An arginine juts from a helix of this target, with a phenylalanine one turn before it and a glutamate one turn after. The protein is a VapC family toxin from a type II toxin-antitoxin system of the Terrabacteria group, and the binder is an antibody Fv. Every structure and binding outcome here is a computed prediction, and none comes from an experiment.

The target sequence: MKLLLDTHSLIWFLSGDLRLSFPARQLIEDTNNERFVSIASLWEIAIKVSIGKLQLHRPFEELFSTNSSLTVLSC

The starting design: VH: EVQLVESGGGLVQPGGSLRLSCAASGFTFDYSYTHWVRQAPGKGLEWVASIWPSDGYTSYADSVKGRFTISADTSKNTAYLQMNSLRAEDTAVYYCARNLGYYMAYWGQGTLVTVSS VL: DIQMTQSPSSLSASVGDRVTITCRASQSIYKYLAWYQQKPGKAPKLLIYSADTLQSGVPSRFSGSRSGTDFTLTISSLQPEDFATYYCQQGVQLPLTFGQGTKVEIK

Structure prediction before any mutation:
Amino acid sequence: MKLLLDTHSLIWFLSGDLRLSFPARQLIEDTNNERFVSIASLWEIAIKVSIGKLQLHRPFEELFSTNSSLTVLSC
Amino acid sequence: EVQLVESGGGLVQPGGSLRLSCAASGFTFDYSYTHWVRQAPGKGLEWVASIWPSDGYTSYADSVKGRFTISADTSKNTAYLQMNSLRAEDTAVYYCARNLGYYMAYWGQGTLVTVSS
Amino acid sequence: DIQMTQSPSSLSASVGDRVTITCRASQSIYKYLAWYQQKPGKAPKLLIYSADTLQSGVPSRFSGSRSGTDFTLTISSLQPEDFATYYCQQGVQLPLTFGQGTKVEIK
Repeated sequence: MKLLLDTHSLIWFLSGDLRLSFPARQLIEDTNNERFVSIASLWEIAIKVSIGKLQLHRPFEELFSTNSSLTVLSC
Repeated sequence: EVQLVESGGGLVQPGGSLRLSCAASGFTFDYSYTHWVRQAPGKGLEWVASIWPSDGYTSYADSVKGRFTISADTSKNTAYLQMNSLRAEDTAVYYCARNLGYYMAYWGQGTLVTVSS
Repeated sequence: DIQMTQSPSSLSASVGDRVTITCRASQSIYKYLAWYQQKPGKAPKLLIYSADTLQSGVPSRFSGSRSGTDFTLTISSLQPEDFATYYCQQGVQLPLTFGQGTKVEIK
């Protein structure tokens, strides 16, 4: 399945927001799915991490292992 | 390093009120849950309430809804639990816990609340 | 609401024993389960998250596994410092729920 992750959903997933539904959380973690994120989303996450507002439990790349795909969309 | 320190526990009569504080030190994580978890003497862990500090989203256990209010002051890196209409069954050690991701990685040492006549 | 049922409620074991504690979820929670250790008079400590991933600083004698809605915490060779109460917790949804705990005692 192809998933377009907006900034809000990606931050919810990475930060552990339980308002992200169980099925949505499973879809994002399923290595058989392709994940598409914007470069603006990655930039916002990087800023939040750098200023201490967000801490990632594990490296971002572990969400997207060598057996899964992550595609960065530029505007 | 992240440290959590609870305060405000004590002895209170049934029907009384008490306010607990959870002061965090180290980095501030606006995008993580802060929880109150309680443990009655000799009993297991019971989730009480949670707050997401960045937007103030809250959730409560049914056993405390309408009586307890969780809040946060992000400028002080502190969470609060206002406990009203206290009952004997609210007697417990109250822990503050913070998530890292989805799991409670950081815990305070707890503060004892005793509700007795 | 998701109920977590732990078994046994207590067990007695000797140093060096292999100890197994189980936790059953009332519905699918995938791998979204944590294990905590609590010693008397102390706060709980996160041992395992995502069913099988050890928290930093946790000894390798601890391990976790999942089969469907059944989760297992194993201590391969019990040490004196492992006498404690162990709790599972589902990390899927609010209200958050814990198992009732398993007390591991010295025989």

Numbering runs sequentially along each chain. Antibody residues are marked heavy or light, and unmarked residues belong to the target. At the start, the light chain covers F22, R25 and E29, while the heavy chain spans the loops at G16 to R19 and K53 to H57. Each mutant is built on the incumbent, the best design so far, and compared with it.

Is binding diminished by heavy Y33K, heavy L100E and light I29L? Yes, the prediction is weaker. In CDR-H1, heavy Y33 lies against D17 and L18 and hydrogen-bonds to both, whereas lysine keeps only a bond to the S15 backbone. In CDR-H3, glutamate gives up leucine's packing against Q55 and H57. Light 29 grazes F22 either way, so the lost heavy-chain packing is the likelier cause.

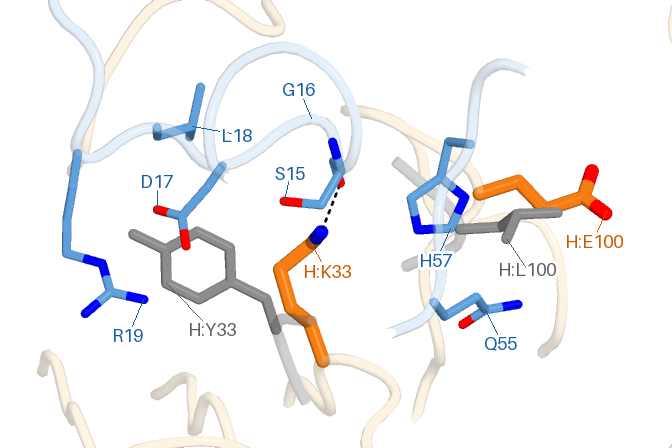
Heavy Y33K and L100E near D17, L18, Q55 and H57, with old side chains gray, new ones orange and target residues blue. Only one of the repeated predictions is pictured each time, with dashes for its possible hydrogen bonds; the discussion ignores those that don't recur across predictions.

What should we expect from heavy Y102K with light Y32N? Much weaker predicted binding. Heavy Y102 rests against G16, L18 and R25, and light Y32, in CDR-L1, covers F22, R25 and E29. The mutant cannot be placed reliably, so its contacts are unknown, but losing both rings around R25 plausibly removes an anchor.

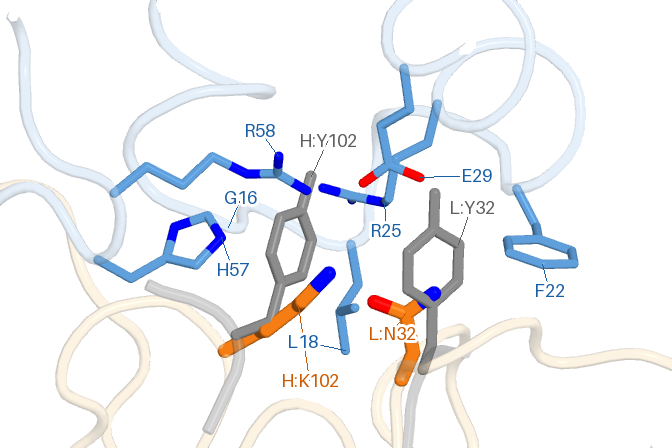
Heavy Y102K and light Y32N beside L18, F22, R25 and E29.

Would heavy G101Y with light Y30F bind less well than the incumbent? No, it is predicted to bind better, and both edits carry forward. Glycine only skims the target, while the new CDR-H3 tyrosine reaches F13 and H57, probably filling unused space. Light F30 keeps the old contacts with F22 and Q26. The gain belongs to the pair.

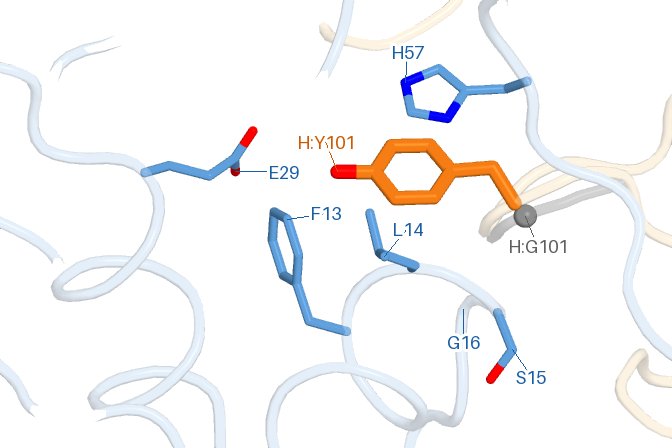
Heavy G101Y near F13, S15, G16 and H57.

Would heavy S32A with heavy Y101G compromise the hold on the target? Yes, the modelled hold loosens. Alanine drops a faint contact with S15, and glycine surrenders the packing against F13 and H57, which looks like the greater loss.

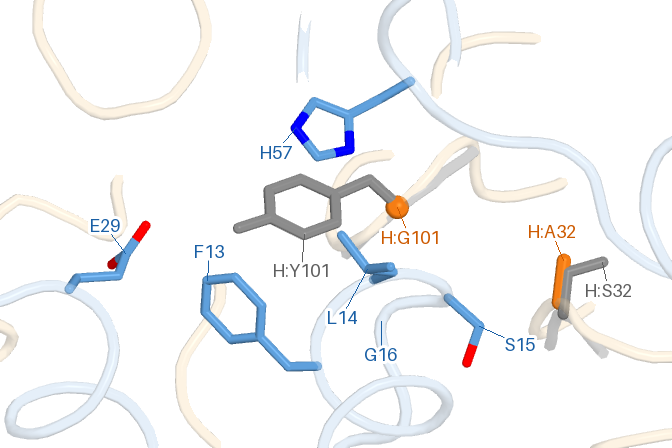
Heavy Y101G and S32A near F13, S15 and H57.

Are heavy Y33E, W52T and Y57L together positive, negative or null for affinity? Negative, by the prediction. Glutamate puts a negative charge beside D17, where repulsion is likely. In CDR-H2, threonine is too small to replace tryptophan's cover over S15, G16 and D17, although leucine still meets R19.

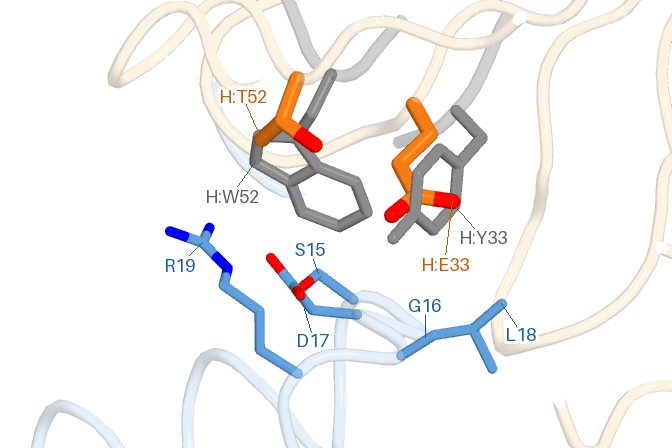
Heavy Y33E and W52T along the stretch from S15 to R19.

Could heavy Y31F, light L94E and light L96F weaken the interaction? Yes, they are expected to. Without its hydroxyl, heavy 31 loses the hydrogen bond to K48 and shifts toward L54 and Q55. In CDR-L3, light F96 gains contact with L18, but light E94 loses it, as one might expect of a charge facing a greasy side chain.

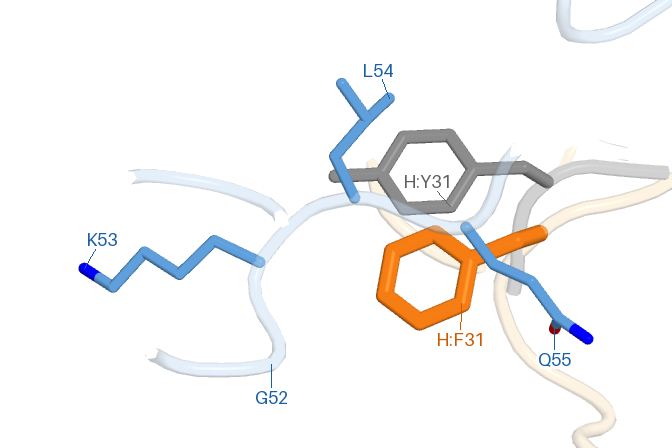
Heavy Y31F near K53, L54 and Q55, with the old binder laid onto the new pose.

Is binding diminished by heavy L100Q, Y102W and Y106H? No, predicted binding is about the same, and the incumbent stays. Tryptophan keeps the tyrosine's contacts and adds F13, while glutamine and histidine let go of the Q55 region. Gains and losses may cancel, and heavy 102 appears to have room for a larger ring.

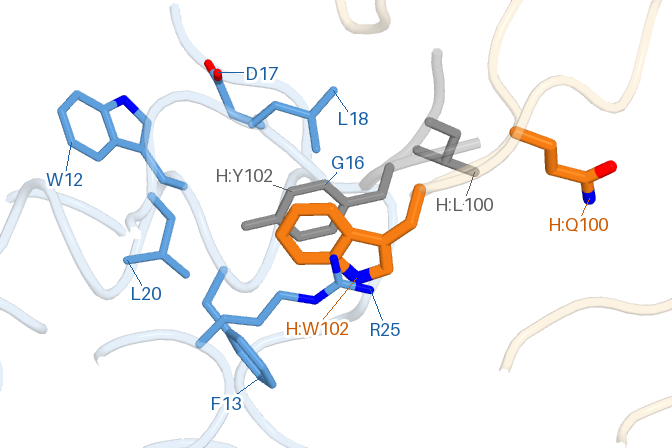
Heavy Y102W and L100Q, with F13, G16, D17, L18 and R25.

What is the likely effect of heavy Y57P with light S28V? Weaker predicted binding. Proline hardly reaches R19, which the tyrosine lay against, and it may also strain CDR-H2. Valine's new contact with F22 does not appear to compensate.

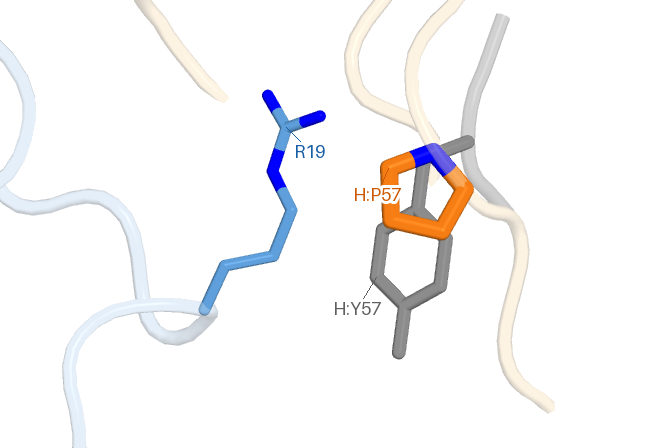
Heavy Y57P beside R19.

Would heavy F29Y, heavy L100E and light F30Y bind less well than the incumbent? Yes, according to the model. Heavy 29 stays against Q55, but heavy E100 leaves it and keeps only H57. Light Y30 holds F22 and trades Q26 for E29. Heavy Y101 also slips off F13, so the blame is hard to assign.

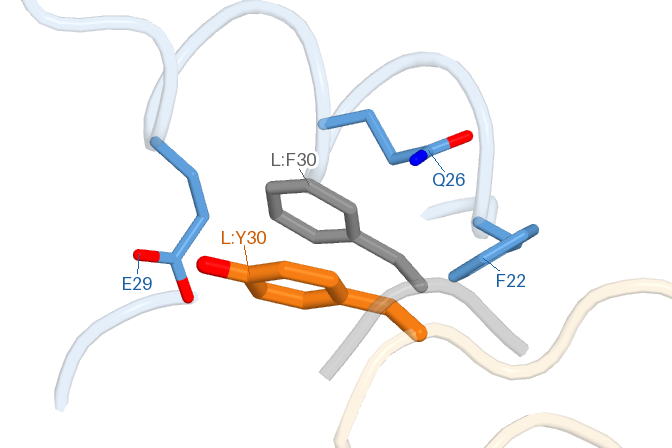
Light F30Y beside F22, Q26 and E29.

Would heavy L100E with heavy Y101G loosen the grip? Yes, a looser grip is predicted. Both residues now only brush the target, giving up firm contact with F13, Q55 and H57, and the salt bridge from heavy D30 to K53 disappears. This patch seems to suit bulky, uncharged side chains.

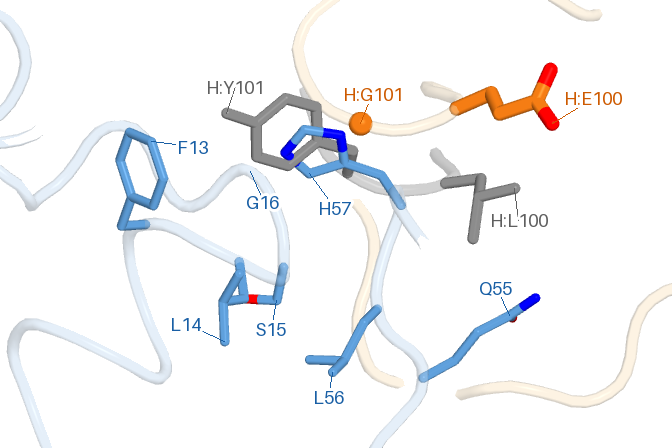
Heavy Y101G and L100E near F13, Q55 and H57.

How do heavy Y101R, heavy Y103R and light I29K rate for affinity? Strongly negative, in the prediction. Heavy R101 still meets H57 but exchanges packing against F13 for a bond to its backbone. Heavy R103 loses the tyrosine's hydrogen bond to R25, and light 29 remains marginal. So much added positive charge may sit badly near R25.

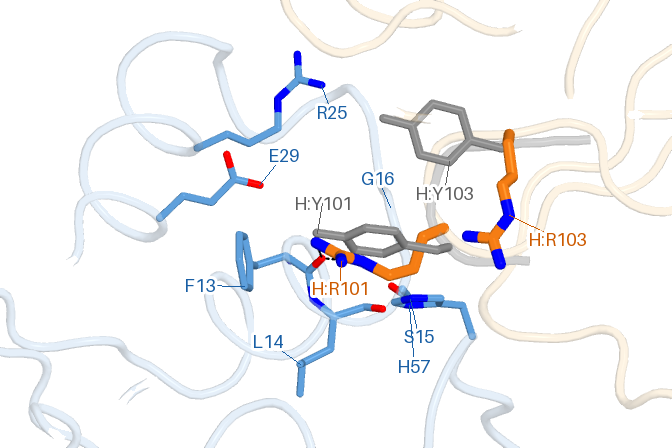
Heavy Y101R and Y103R near F13, R25 and H57.

Could heavy F29Y with light G91A weaken the interaction? Unlikely, since it is predicted to strengthen it, and this mutant becomes the incumbent. Heavy Y29 now lies against L54 as well as Q55. Light A91 keeps its backbone bond to R25, and alanine may steady CDR-L3. Heavy F29Y also appeared in a losing mutant, so it cannot take the credit alone.

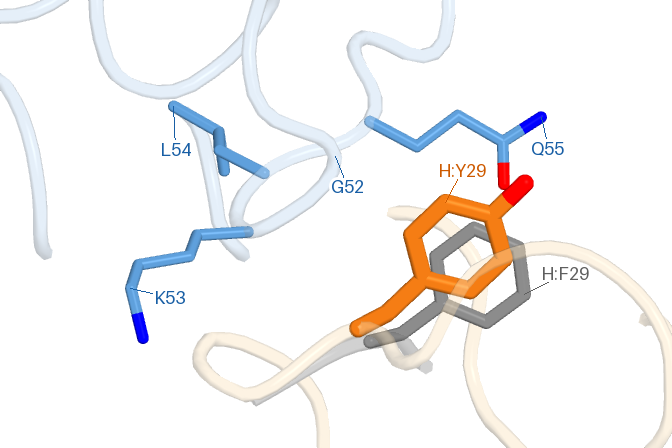
Heavy F29Y beside L54 and Q55.

Is binding diminished by light D52S and V92K? No, the computed result is about level, and neither edit is kept here. Light 52, in CDR-L2, has no lasting contact in either form. Lysine meets F22 as valine did, presumably through the hydrocarbon part of its side chain.

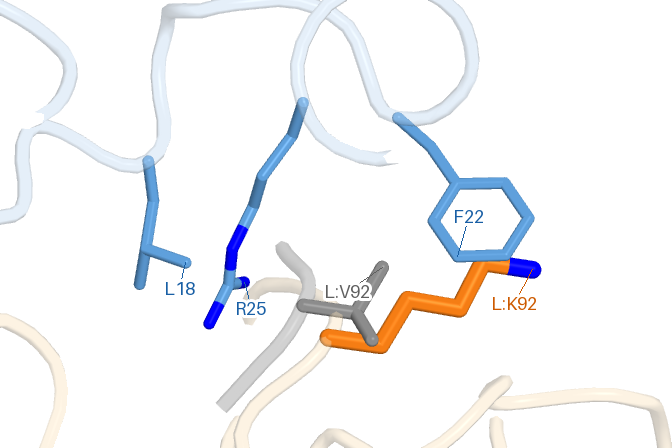
Light V92K near L18, F22 and R25.

What should heavy P53L, light V92K and light Q93N do to binding? They are expected to enhance it, and all three carry forward. Light K92 again rests on F22, heavy 53 stays clear of the target, and light N93 drops a slight contact with L18. The contacts do not explain this gain.

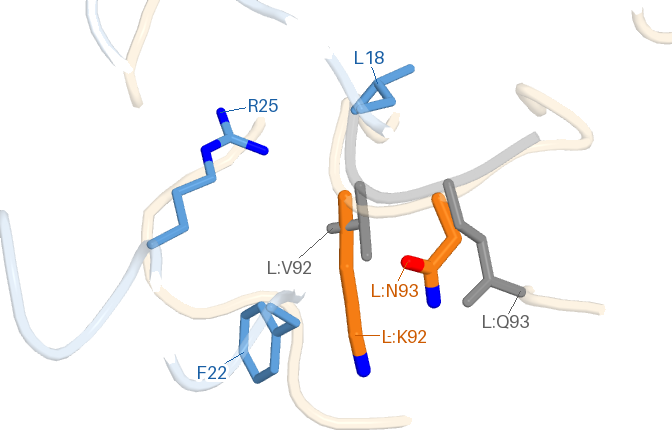
Light V92K and Q93N near L18, F22 and R25.

Would heavy Y101L, Y102R and Y103N bind less well than the incumbent? Yes, far less well in the model. Heavy Y102 spans F13, G16, D17, L18 and R25, and arginine replaces all that with a positive charge near R25. Leucine keeps H57 but loses F13, and asparagine makes no stable contact. Lost packing and repulsion probably add up.

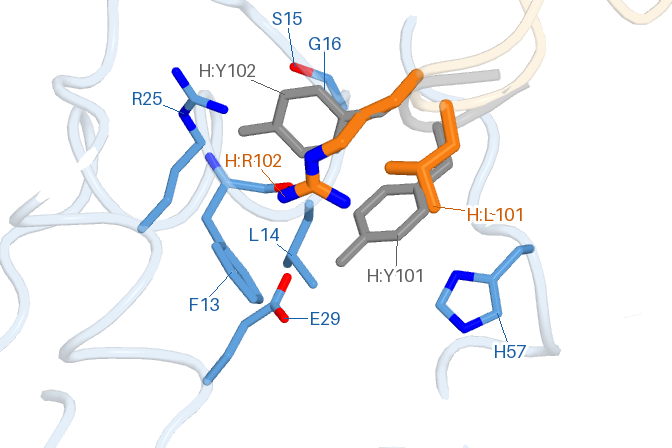
Heavy Y102R and Y101L near F13, G16, R25 and H57.

Would heavy Y101G with light K92Y compromise the hold? Yes, the predicted hold is much weaker. Glycine again vacates the space against F13 and H57. Light Y92 keeps F22 and bonds to R25 through its backbone, but light Y32 and A91 lose their contacts with R25, suggesting that the larger ring disturbs its neighbours.

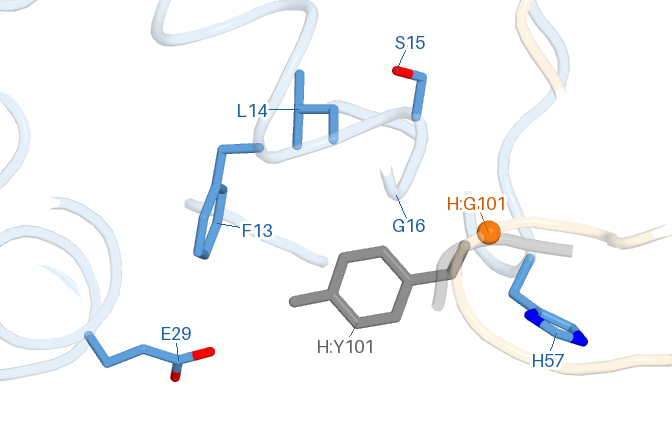
Heavy Y101G near F13, S15, G16 and H57.

Are heavy Y29D, heavy Y33W and light Y32W positive, negative or null for affinity? Negative, as computed. Heavy D29 keeps L54 and Q55, and heavy W33 stays on L18 while moving its backbone-directed bond to G16. Light W32 adds Q26 but loses the bond to the R25 backbone. Light F30 leaves F22 and light K31 loses its salt bridge to E29, so tryptophan may crowd CDR-L1.

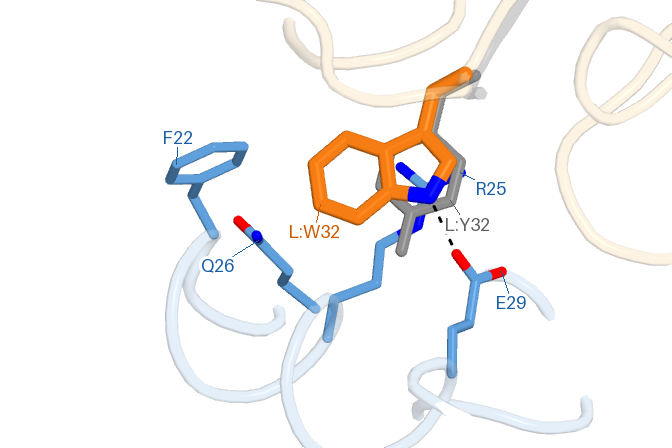
Light Y32W beside F22, R25, Q26 and E29.

The best design overall carries heavy F29Y, P53L and G101Y with light Y30F, G91A, V92K and Q93N. It is predicted to bind far better than the start, with a confidently modelled interface.

The final design: VH: EVQLVESGGGLVQPGGSLRLSCAASGFTYDYSYTHWVRQAPGKGLEWVASIWLSDGYTSYADSVKGRFTISADTSKNTAYLQMNSLRAEDTAVYYCARNLYYYMAYWGQGTLVTVSS VL: DIQMTQSPSSLSASVGDRVTITCRASQSIFKYLAWYQQKPGKAPKLLIYSADTLQSGVPSRFSGSRSGTDFTLTISSLQPEDFATYYCQQAKNLPLTFGQGTKVEIK

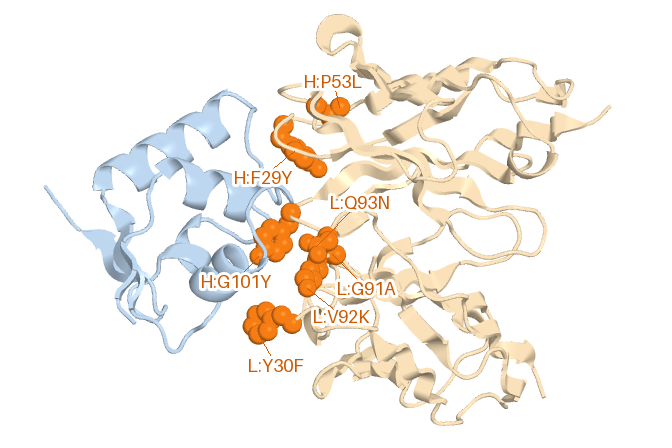
The whole final complex, with the target pale blue, the binder pale orange and side chains that differ from the start as orange spheres.

So what does this target want? The predictions favor aromatic rings at the tip of CDR-H3: tyrosine at heavy 101 against F13 and H57, and tyrosine or perhaps tryptophan at heavy 102 between L18 and R25. They favor light F30 and Y32 over the helix bearing F22, R25 and E29, with valine or lysine at light 92. Heavy Y33 and W52 cover the stretch from S15 to L18, helped by light L94, while heavy Y29, Y31 and L100 line the region from K48 to H57. Complementary charges complete the fit, pairing heavy D30 with K53, heavy D55 with R19 and light K31 with E29.

The predictions disfavor glycine at heavy 101, positive charges at heavy 101 to 103, glutamate at heavy 100, and either charge at heavy 33. Since the edits always come in groups, these are recurring patterns, and no single edit's effect is isolated.